# Shaping a minibinder for a YlbF/YmcA protein

The target is an Oscillospiraceae protein annotated as control of competence regulator ComK, YlbF/YmcA, possibly a single domain of it. Its site is mostly helical, with hydrophobic side chains bordered by charged ones and a polar loop at one end.

Target sequence: MDVIKLTRELGKAIQEDDNYKLFTAAKEKADSDAGLQDLIGKFNLKRMDMSNAVSSQEPDQEKLEALDKELKELYDTVMKNPTMIEFNATKKAVDNMMNFINQILTASINGEDPFTVEEATHECSGSCGSCGGCH

The starting binder, 93 residues long: SAELRRLIRQLADALAELDRQAARSGSFDAFFAYPLLDPLLILARAKRAFARGEETPELIEAARKELAYVREMVARYQNFGGGLDFSRAERSR

Here is the predicted structure of the unmutated complex.
């Protein structure tokens, strides 16, 4: 059994998975949402203003605090956008799928039976598996 | 101190690299490459403290932590959705 061939077939199966299809559809919707893209553009421009302000020898504290406040408000507005909320949910589903795949592969290289691996149900923000790193 | 000056330089260089990566990306990808402002704020605090001779061990440690974070982000070659990197799920042995 050719490990690389099977891995290429796994790659194909990932692309045909419903979670992946929902993710790519949500990404396309976000890319075409002019209101959301305008907000993201404003955030990115303001972040550049902050980077420029930090480049001085002694950065202006008052200016930086004002920029930080504005950036946090823009960030919050972007993250509450319905299109962005949908995108983040679909990204989480894909991240969970990839984490489970990685758990199976990790179990296999550790000499465990890959068919005994169960999907972790406790989320540690996209990388869990109740691995030692989560707790 | 020499360590704080070194951290300021290193953090500024690492953030400049992230800025170059963001400039090459679309606005959407750049947004996800730079979700946190803390590295920029710590750099600014470090520069002010160094200029005024007011550094503290807490600030040096904060700068060290932010440098490590930014270097990790640079090493990932920021693109949209970098959380699909298999190397991140490696188990400790």
């Amino acid at each position: 059994m050719d490990v690389i061939k099977l891995t290429r077939e796994l790659g194909k199966a990932i692309q045909e998975d419903d979670n992946y299809k929902l993710f790519t559809a949500a990404k396309e919707k976000a890319d075409s949402d002019a209101g959301l893209q305008d907000l993201i553009g404003k955030f990115n421009l303001k972040r550049m203003d902050m980077s420029n302000a930090v480049s001085s020898q002694e950065p202006d504290q008052e200016k930086l605090e004002a920029l930080d406040k504005e950036l946090k408000e823009l960030y919050d507005t972007v993250m509450k956008n319905p299109t962005m909320i949908e995108f983040n949910a679909t990204k989480k589903a894909v991240d969970n799928m990839m984490n489970f795949i990685n758990q199976i592969l990790t179990a296999s290289i550790n000499g465990e039976d890959p068919f005994t691996v169960e999907e972790a149900t406790h989320e540690c923000s996209g990388s869990c598996g109740s691995c030692g790193g989560c707790h | 101190s020499a360590e704080l000056r070194r951290l300021i330089r290193q953090l500024a260089d690492a953030l400049a690299e992230l800025d170059r990566q963001a400039a090459r990306s679309g606005s959407f990808d750049a947004f996800f490459a730079y979700p946190l402002l803390d590295p920029l704020l710590i750099l600014a605090r470090a520069k002010r403290a160094f200029a005024r001779g007011e550094e503290t061990p807490e600030l040096i440690e904060a700068a060290r932590k932010e440098l490590a974070y930014v270097r990790e982000m640079v090493a990932r070659y920021q693109n949209f959705g970098g959380g699909l990197d298999f190397s991140r799920a490696e188990r400790s042995r």

The binder's second helix supplies most of the starting interface, running from the target's Met84 and Phe87, past Met50 and Val54, to the loop around Pro59. Residues below belong to the binder unless assigned to the target. All structures and outcomes here are computed, and none has been tested at the bench.

Each candidate is built from the baseline, the best design so far, and compared with it.

## L37F and K47H

Does predicted binding go up, go down or stay flat after L37F and K47H? Down, by a long way.

In the baseline, Leu37 rests against the target's Met50 and Leu71, while Lys47 hydrogen-bonds to the target backbone at Val54, Ser55 and Ser56. Histidine may be too short to do the same, and phenylalanine may crowd its neighbors, but the candidate has no reliable pose in which to check.

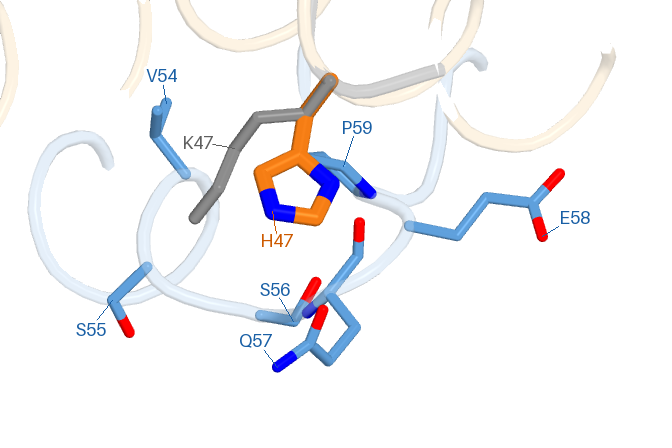
K47H, laid onto the earlier pose beside target residues Val54 to Pro59, with the old side chain gray, the new one orange and the target blue. Only one of the repeated predictions is pictured each time, with dashes for its possible hydrogen bonds; the description keeps to bonds found in a majority of the models.

## F28A and L41Y

Will F28A and L41Y let the binder engage the target more strongly? No, less strongly, according to the prediction.

Phe28 touches the target's Lys27, Ala30, Ile40, Met84 and Phe87. Ala28 keeps only Phe87 of these and adds a backbone hydrogen bond to target Asp31. Tyr41 stays on target Met50 but trades Asp68 for a hydrogen bond to Gln61. The lost ring may be the cost, though the whole binder also shifts.

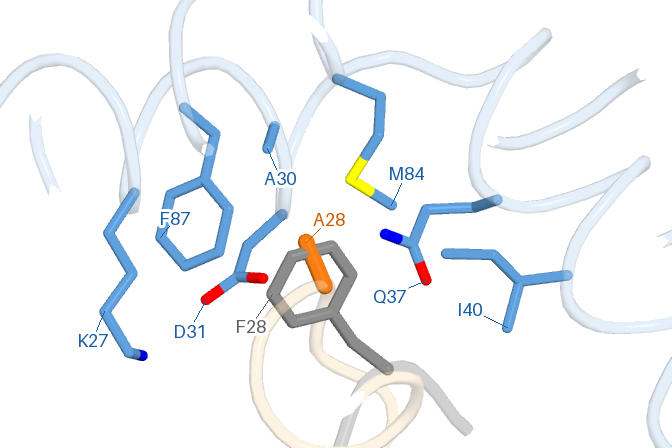
F28A among target residues including Lys27, Asp31, Ile40 and Phe87.

## F31Q and R52Q

Would you expect the F31Q, R52Q candidate to bind more tightly or more loosely than the baseline? Far more loosely in the model, which cannot place it with confidence.

Phe31 had nestled among the target's Ile40, Phe43, Tyr75, Val78, Met79 and Met84, and Arg52 had formed a salt bridge with target Glu58. Polar, uncharged glutamine seems poorly suited to either job.

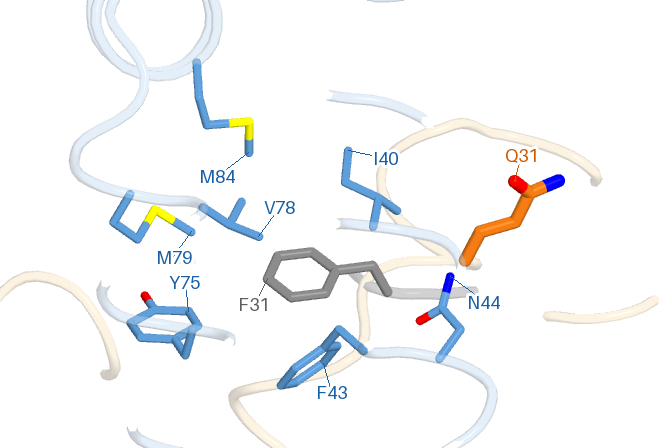
F31Q with target residues including Phe43, Tyr75, Val78 and Met84.

## L37V and F80N

Up, down or flat: where does modelled binding go with L37V and F80N? Up, and this candidate becomes the baseline.

Val37 reaches the target's Met50 and Leu71 just as leucine did, with less bulk. Position 80, in the third helix, has no lasting target contact before or after. Elsewhere, Leu84 gains target Phe87 and Phe86 gains target Phe23. Either substitution might help the helices settle.

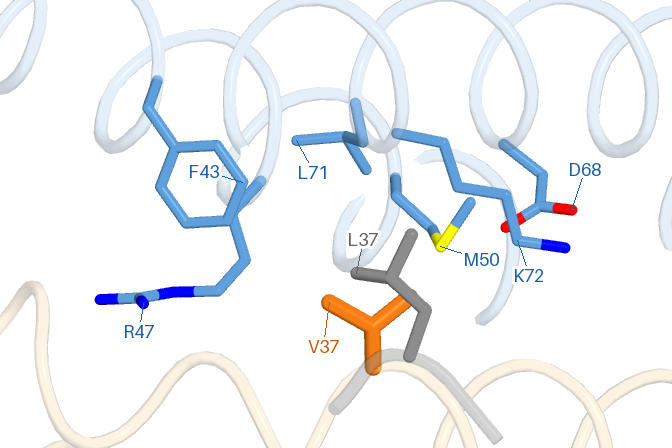
L37V beside the target's Met50, Leu71 and their neighbors.

## V37Q and R88K

Do V37Q and R88K strengthen the binder's hold? No, the predicted hold is weaker.

Gln37 keeps target Leu71 but loses Met50, plausibly because an amide is a poor partner for methionine. Lys88 gives up the contact that arginine made with target Asn99. The binder also moves, parting Phe31 from target Tyr75.

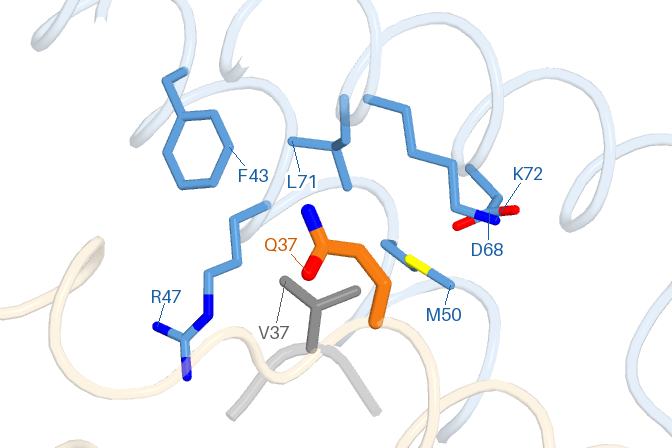
V37Q near the target's Met50, Leu71 and Lys72.

## S27I and A30L

Is binding tighter or looser with S27I and A30L? It is predicted to be tighter, and both substitutions join the baseline.

Ala30 only grazed the target's Asn44 and Arg47. In a shifted pose, Leu30 lies against the target's Phe43, Tyr75, Val78 and Met79, the patch first occupied by Phe31, which now reaches target Phe87. Ile27 loses serine's hydrogen bonds to target Asn44 and finds no regular partner. The added hydrophobic packing may outweigh that loss and several contacts shed by Phe28.

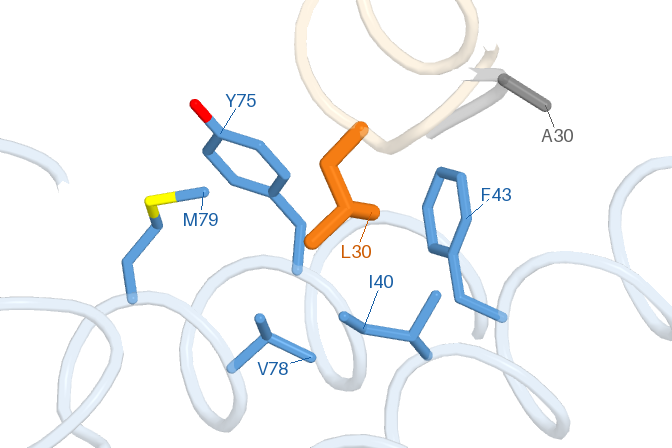
A30L, with the old binder laid onto the new pose, by the target's Phe43, Tyr75, Val78 and Met79.

## V37L and K47Y

Does computed binding rise, fall or hold after V37L and K47Y? It falls sharply.

Tyr47 still touches target Pro59 but loses lysine's hydrogen bonds to the target backbone. Leu37 keeps target Leu71 and loses Met50. Since leucine was workable in the starting design, suspicion leans toward position 47: a flexible lysine can offer its amine to clustered carbonyls at a helix end, which a rigid ring cannot easily imitate.

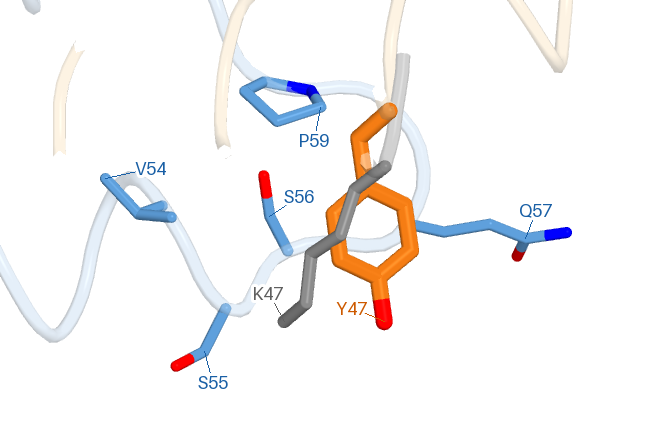
K47Y beside the target's Val54, Ser55, Ser56 and Pro59.

## L30F and F86Y

Will L30F and F86Y make the binder engage more strongly? No, about as strongly in the prediction, so the baseline stays.

Phe30 covers much the same target patch as leucine, exchanging Met79 for Ile40 and Met84. Tyr86 gains a hydrogen bond to target Asp95 but leaves the target's Phe23, Lys91 and Val94. Gains and losses may simply cancel.

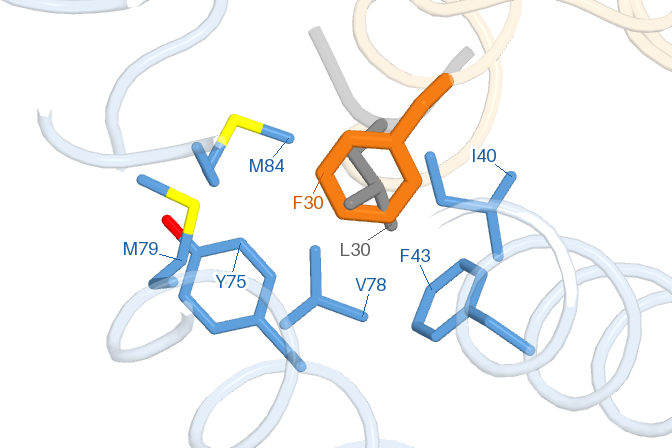
L30F among target residues including Ile40, Phe43, Tyr75 and Met84.

## F28L and L30K

Would you say F28L and L30K tighten or loosen binding? Neither; the candidate is predicted to bind about as well, and is not kept.

Lys30 leaves the hydrophobic patch and sits near the like charge of target Arg47. A change of pose appears to compensate. Leu28 meets the target's Met84 and Phe87, where Phe28 had no stable contact, Phe31 returns to target Ile40 and Phe43, and Asp29 forms a salt bridge with target Lys27.

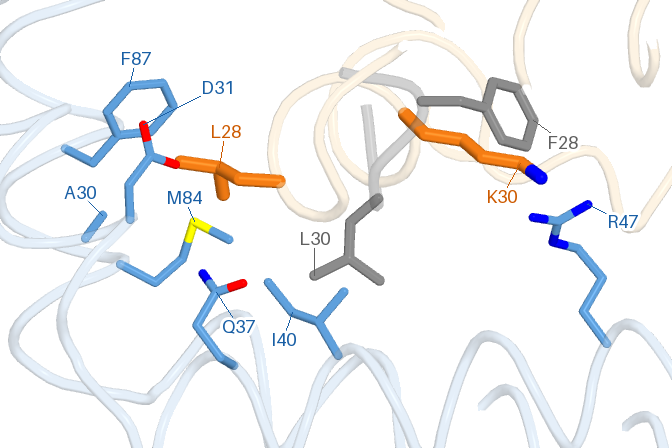
F28L and L30K, with the old binder laid onto the new pose, near the target's Arg47, Met84 and Phe87.

## F32W and F86P

Is predicted binding up, down or flat with F32W and F86P? Down.

Neither residue at position 32 engages the target consistently in this pose. Phe86, in the fourth helix, had leaned on the target's Phe23, Lys91, Val94, Asp95 and Met98, and proline keeps none of them. Lacking a backbone amide hydrogen, it may also disturb its own helix.

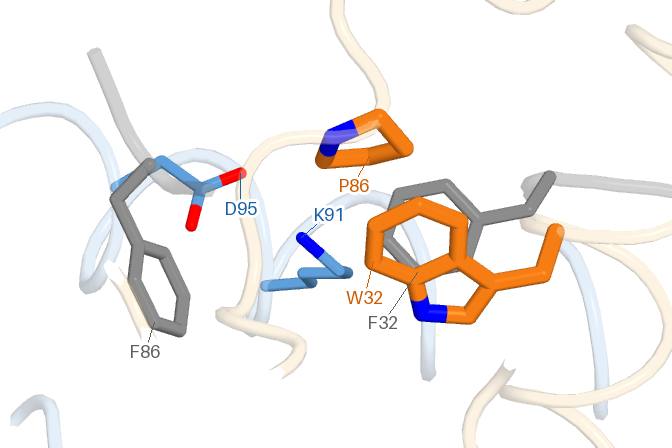
F86P and F32W, with the old binder laid onto the new pose, and the target's Lys91 and Asp95.

## F31H and A89Y

Can F31H and A89Y give a stronger grip? No, the modelled grip is about the same, and neither is carried forward.

His31 loses packing against the target's Met84 and Phe87, but keeps Lys91 and hydrogen-bonds to Asn88. Position 31 has polar neighbors in this pose, which may explain why a polar ring is tolerated. Tyr89, like the alanine before it, finds no lasting partner.

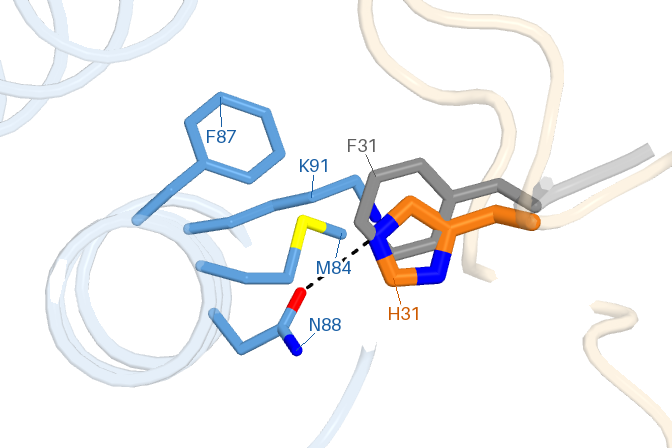
F31H with the target's Met84, Phe87, Asn88 and Lys91.

## D19E and R48K

Does the D19E, R48K candidate bind more tightly or more loosely? Neither, by the prediction, and the baseline stands.

Both substitutions preserve charge. Glu19 maintains the salt bridge to target Arg47, while Lys48 replaces a hydrogen bond to the backbone of target Pro59 with packing against target Gln61.

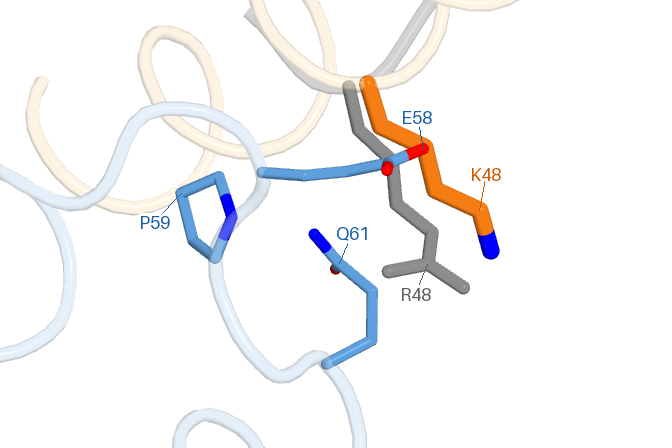
R48K beside the target's Glu58, Pro59 and Gln61.

## Y34F and R52K

Up, down or flat after Y34F and R52K? Predicted binding goes steeply down.

Phe34 retains tyrosine's contacts with the target's Phe43, Lys72 and Tyr75. Lys52, however, loses the salt bridge to target Glu58, and Arg93 loses its own to target Asp68. Arginine's longer reach may matter at position 52, though a role for the missing tyrosine hydroxyl cannot be excluded.

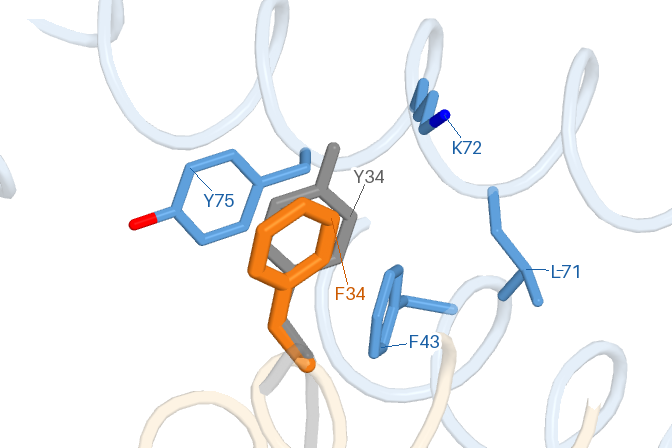
Y34F among the target's Phe43, Leu71, Lys72 and Tyr75.

## D29E and L40V

Will the binder engage more strongly with D29E and L40V? No, it is expected to engage much less strongly.

Position 29 has no settled target contact either way, and Val40 still touches the target's Met50 and Val54. The losses lie elsewhere: Leu30 leaves target Tyr75, Val37 leaves target Leu71, and Ala44 leaves target Val54. Valine, shorter and branched near the backbone, may alter how the helix sits.

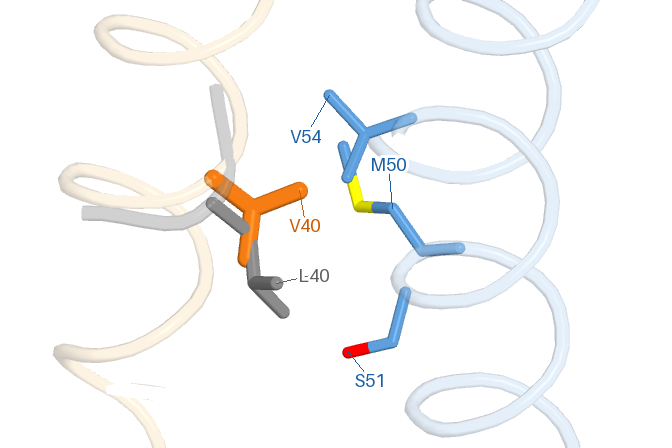
L40V against the target's Met50, Ser51 and Val54.

## V74I and L84Q

Would you expect tighter or looser binding from V74I and L84Q? The prediction is tighter, making this the new baseline.

Position 74 stays off the interface, and Gln84 drops leucine's contact with target Lys91. Meanwhile Phe28 gains target Phe23, and target Met79 passes from Leu30 to Phe31. These contacts do not clearly explain the gain, which may be indirect.

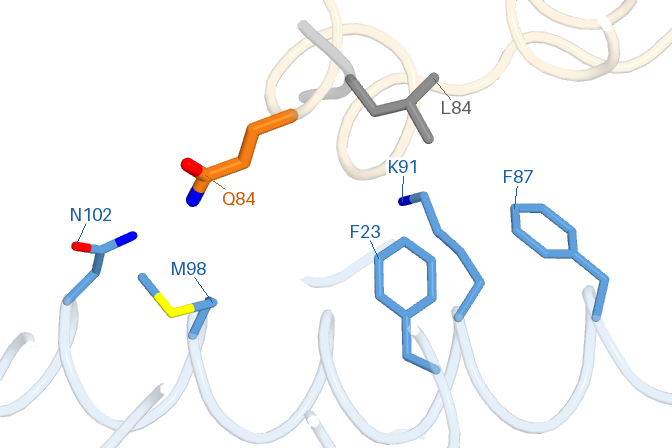
L84Q with target residues including Phe23, Phe87 and Lys91.

## F28L and Y34R

Does modelled binding climb, drop or stay level with F28L and Y34R? It drops a great deal.

Phe28 had contacted the target's Phe23, Lys27 and Phe87, whereas leucine merely brushes the last. Arg34 keeps target Phe43 and Tyr75 but loses Lys72, perhaps through charge repulsion, and the bridge from Arg93 to target Asp68 disappears. F28L was tolerated earlier, but the ring then had no firm contacts to lose, so either substitution could be responsible.

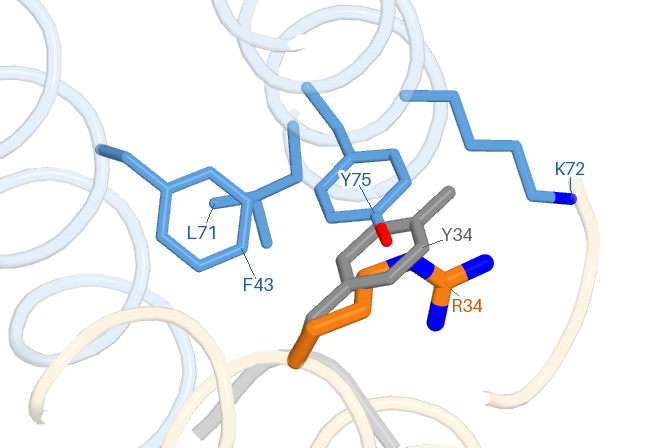
Y34R among the target's Phe43, Leu71, Lys72 and Tyr75.

## L40I and A44I

Do L40I and A44I let the binder hold on more strongly? No, predicted binding is far weaker, and no dependable pose emerges.

In the baseline, Leu40 lies on the target's Met50 and Val54, and Ala44 on its Val54 and Pro59. Isoleucine may be too bulky for alanine's place, or branch at an awkward point for leucine's.

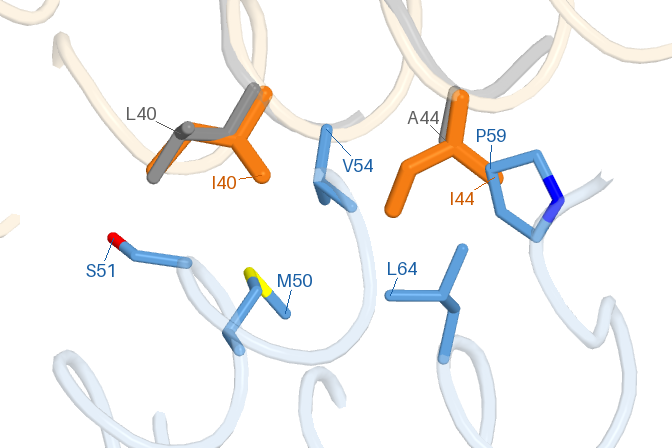
A44I and L40I, laid onto the earlier pose, by the target's Met50, Val54 and Pro59.

## A51M and R93K

Is the A51M, R93K candidate a tighter or a looser binder than the baseline? Looser, as computed.

Met51 touches target Gln57, where alanine touched Glu58. Lys93 escapes the like charge of target Lys72 but also forfeits the salt bridge to target Asp68, which may be the greater effect.

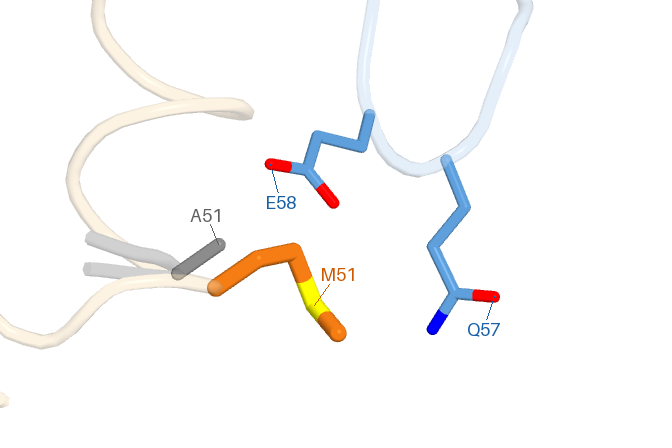
A51M beside the target's Gln57 and Glu58.

## The design with S27I, A30L, L37V, V74I, F80N and L84Q

The best design carries these six substitutions. It is predicted to bind far better than the start, with a confidently modelled interface.

Its sequence: SAELRRLIRQLADALAELDRQAARSGIFDLFFAYPLVDPLLILARAKRAFARGEETPELIEAARKELAYVREMIARYQNNGGGQDFSRAERSR

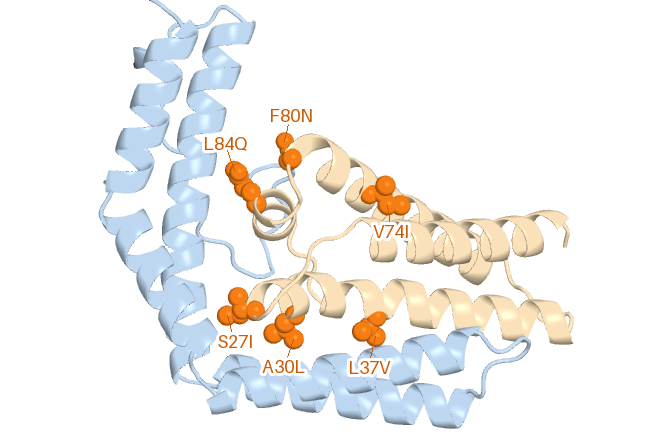
The whole final complex, with the target pale blue, the binder pale orange and the side chains that differ from the start as orange spheres.

## What this target wants from a binder

Because the substitutions come in pairs, preferences at single positions are inferences. The predictions favor a long hydrophobic face on the second helix. At one end, Ile27, Phe28 and Phe31 gather around target Phe87, while Leu30 and Tyr34 cover the target's Phe43 and Tyr75. This end is somewhat adaptable, accepting phenylalanine or even lysine at 30, and histidine at 31, alongside their companion substitutions.

The middle appears stricter. Against the target's Met50, Val54 and Leu71, the predictions favor compact valine at 37, leucine at 40 and little alanine at 44. Beyond these, they favor long, positively charged side chains: Lys47 for the target backbone from Val54 to Ser56, Arg52 for target Glu58, and Arg93 for target Asp68.

They argue against rings at 47, valine or isoleucine at 40, added bulk at 44, phenylalanine or glutamine at 37, alanine at 28 and proline at 86. Even mild-looking changes deserve caution, since candidates that replace Tyr34, or put lysine at 52 or 93, all lose predicted binding.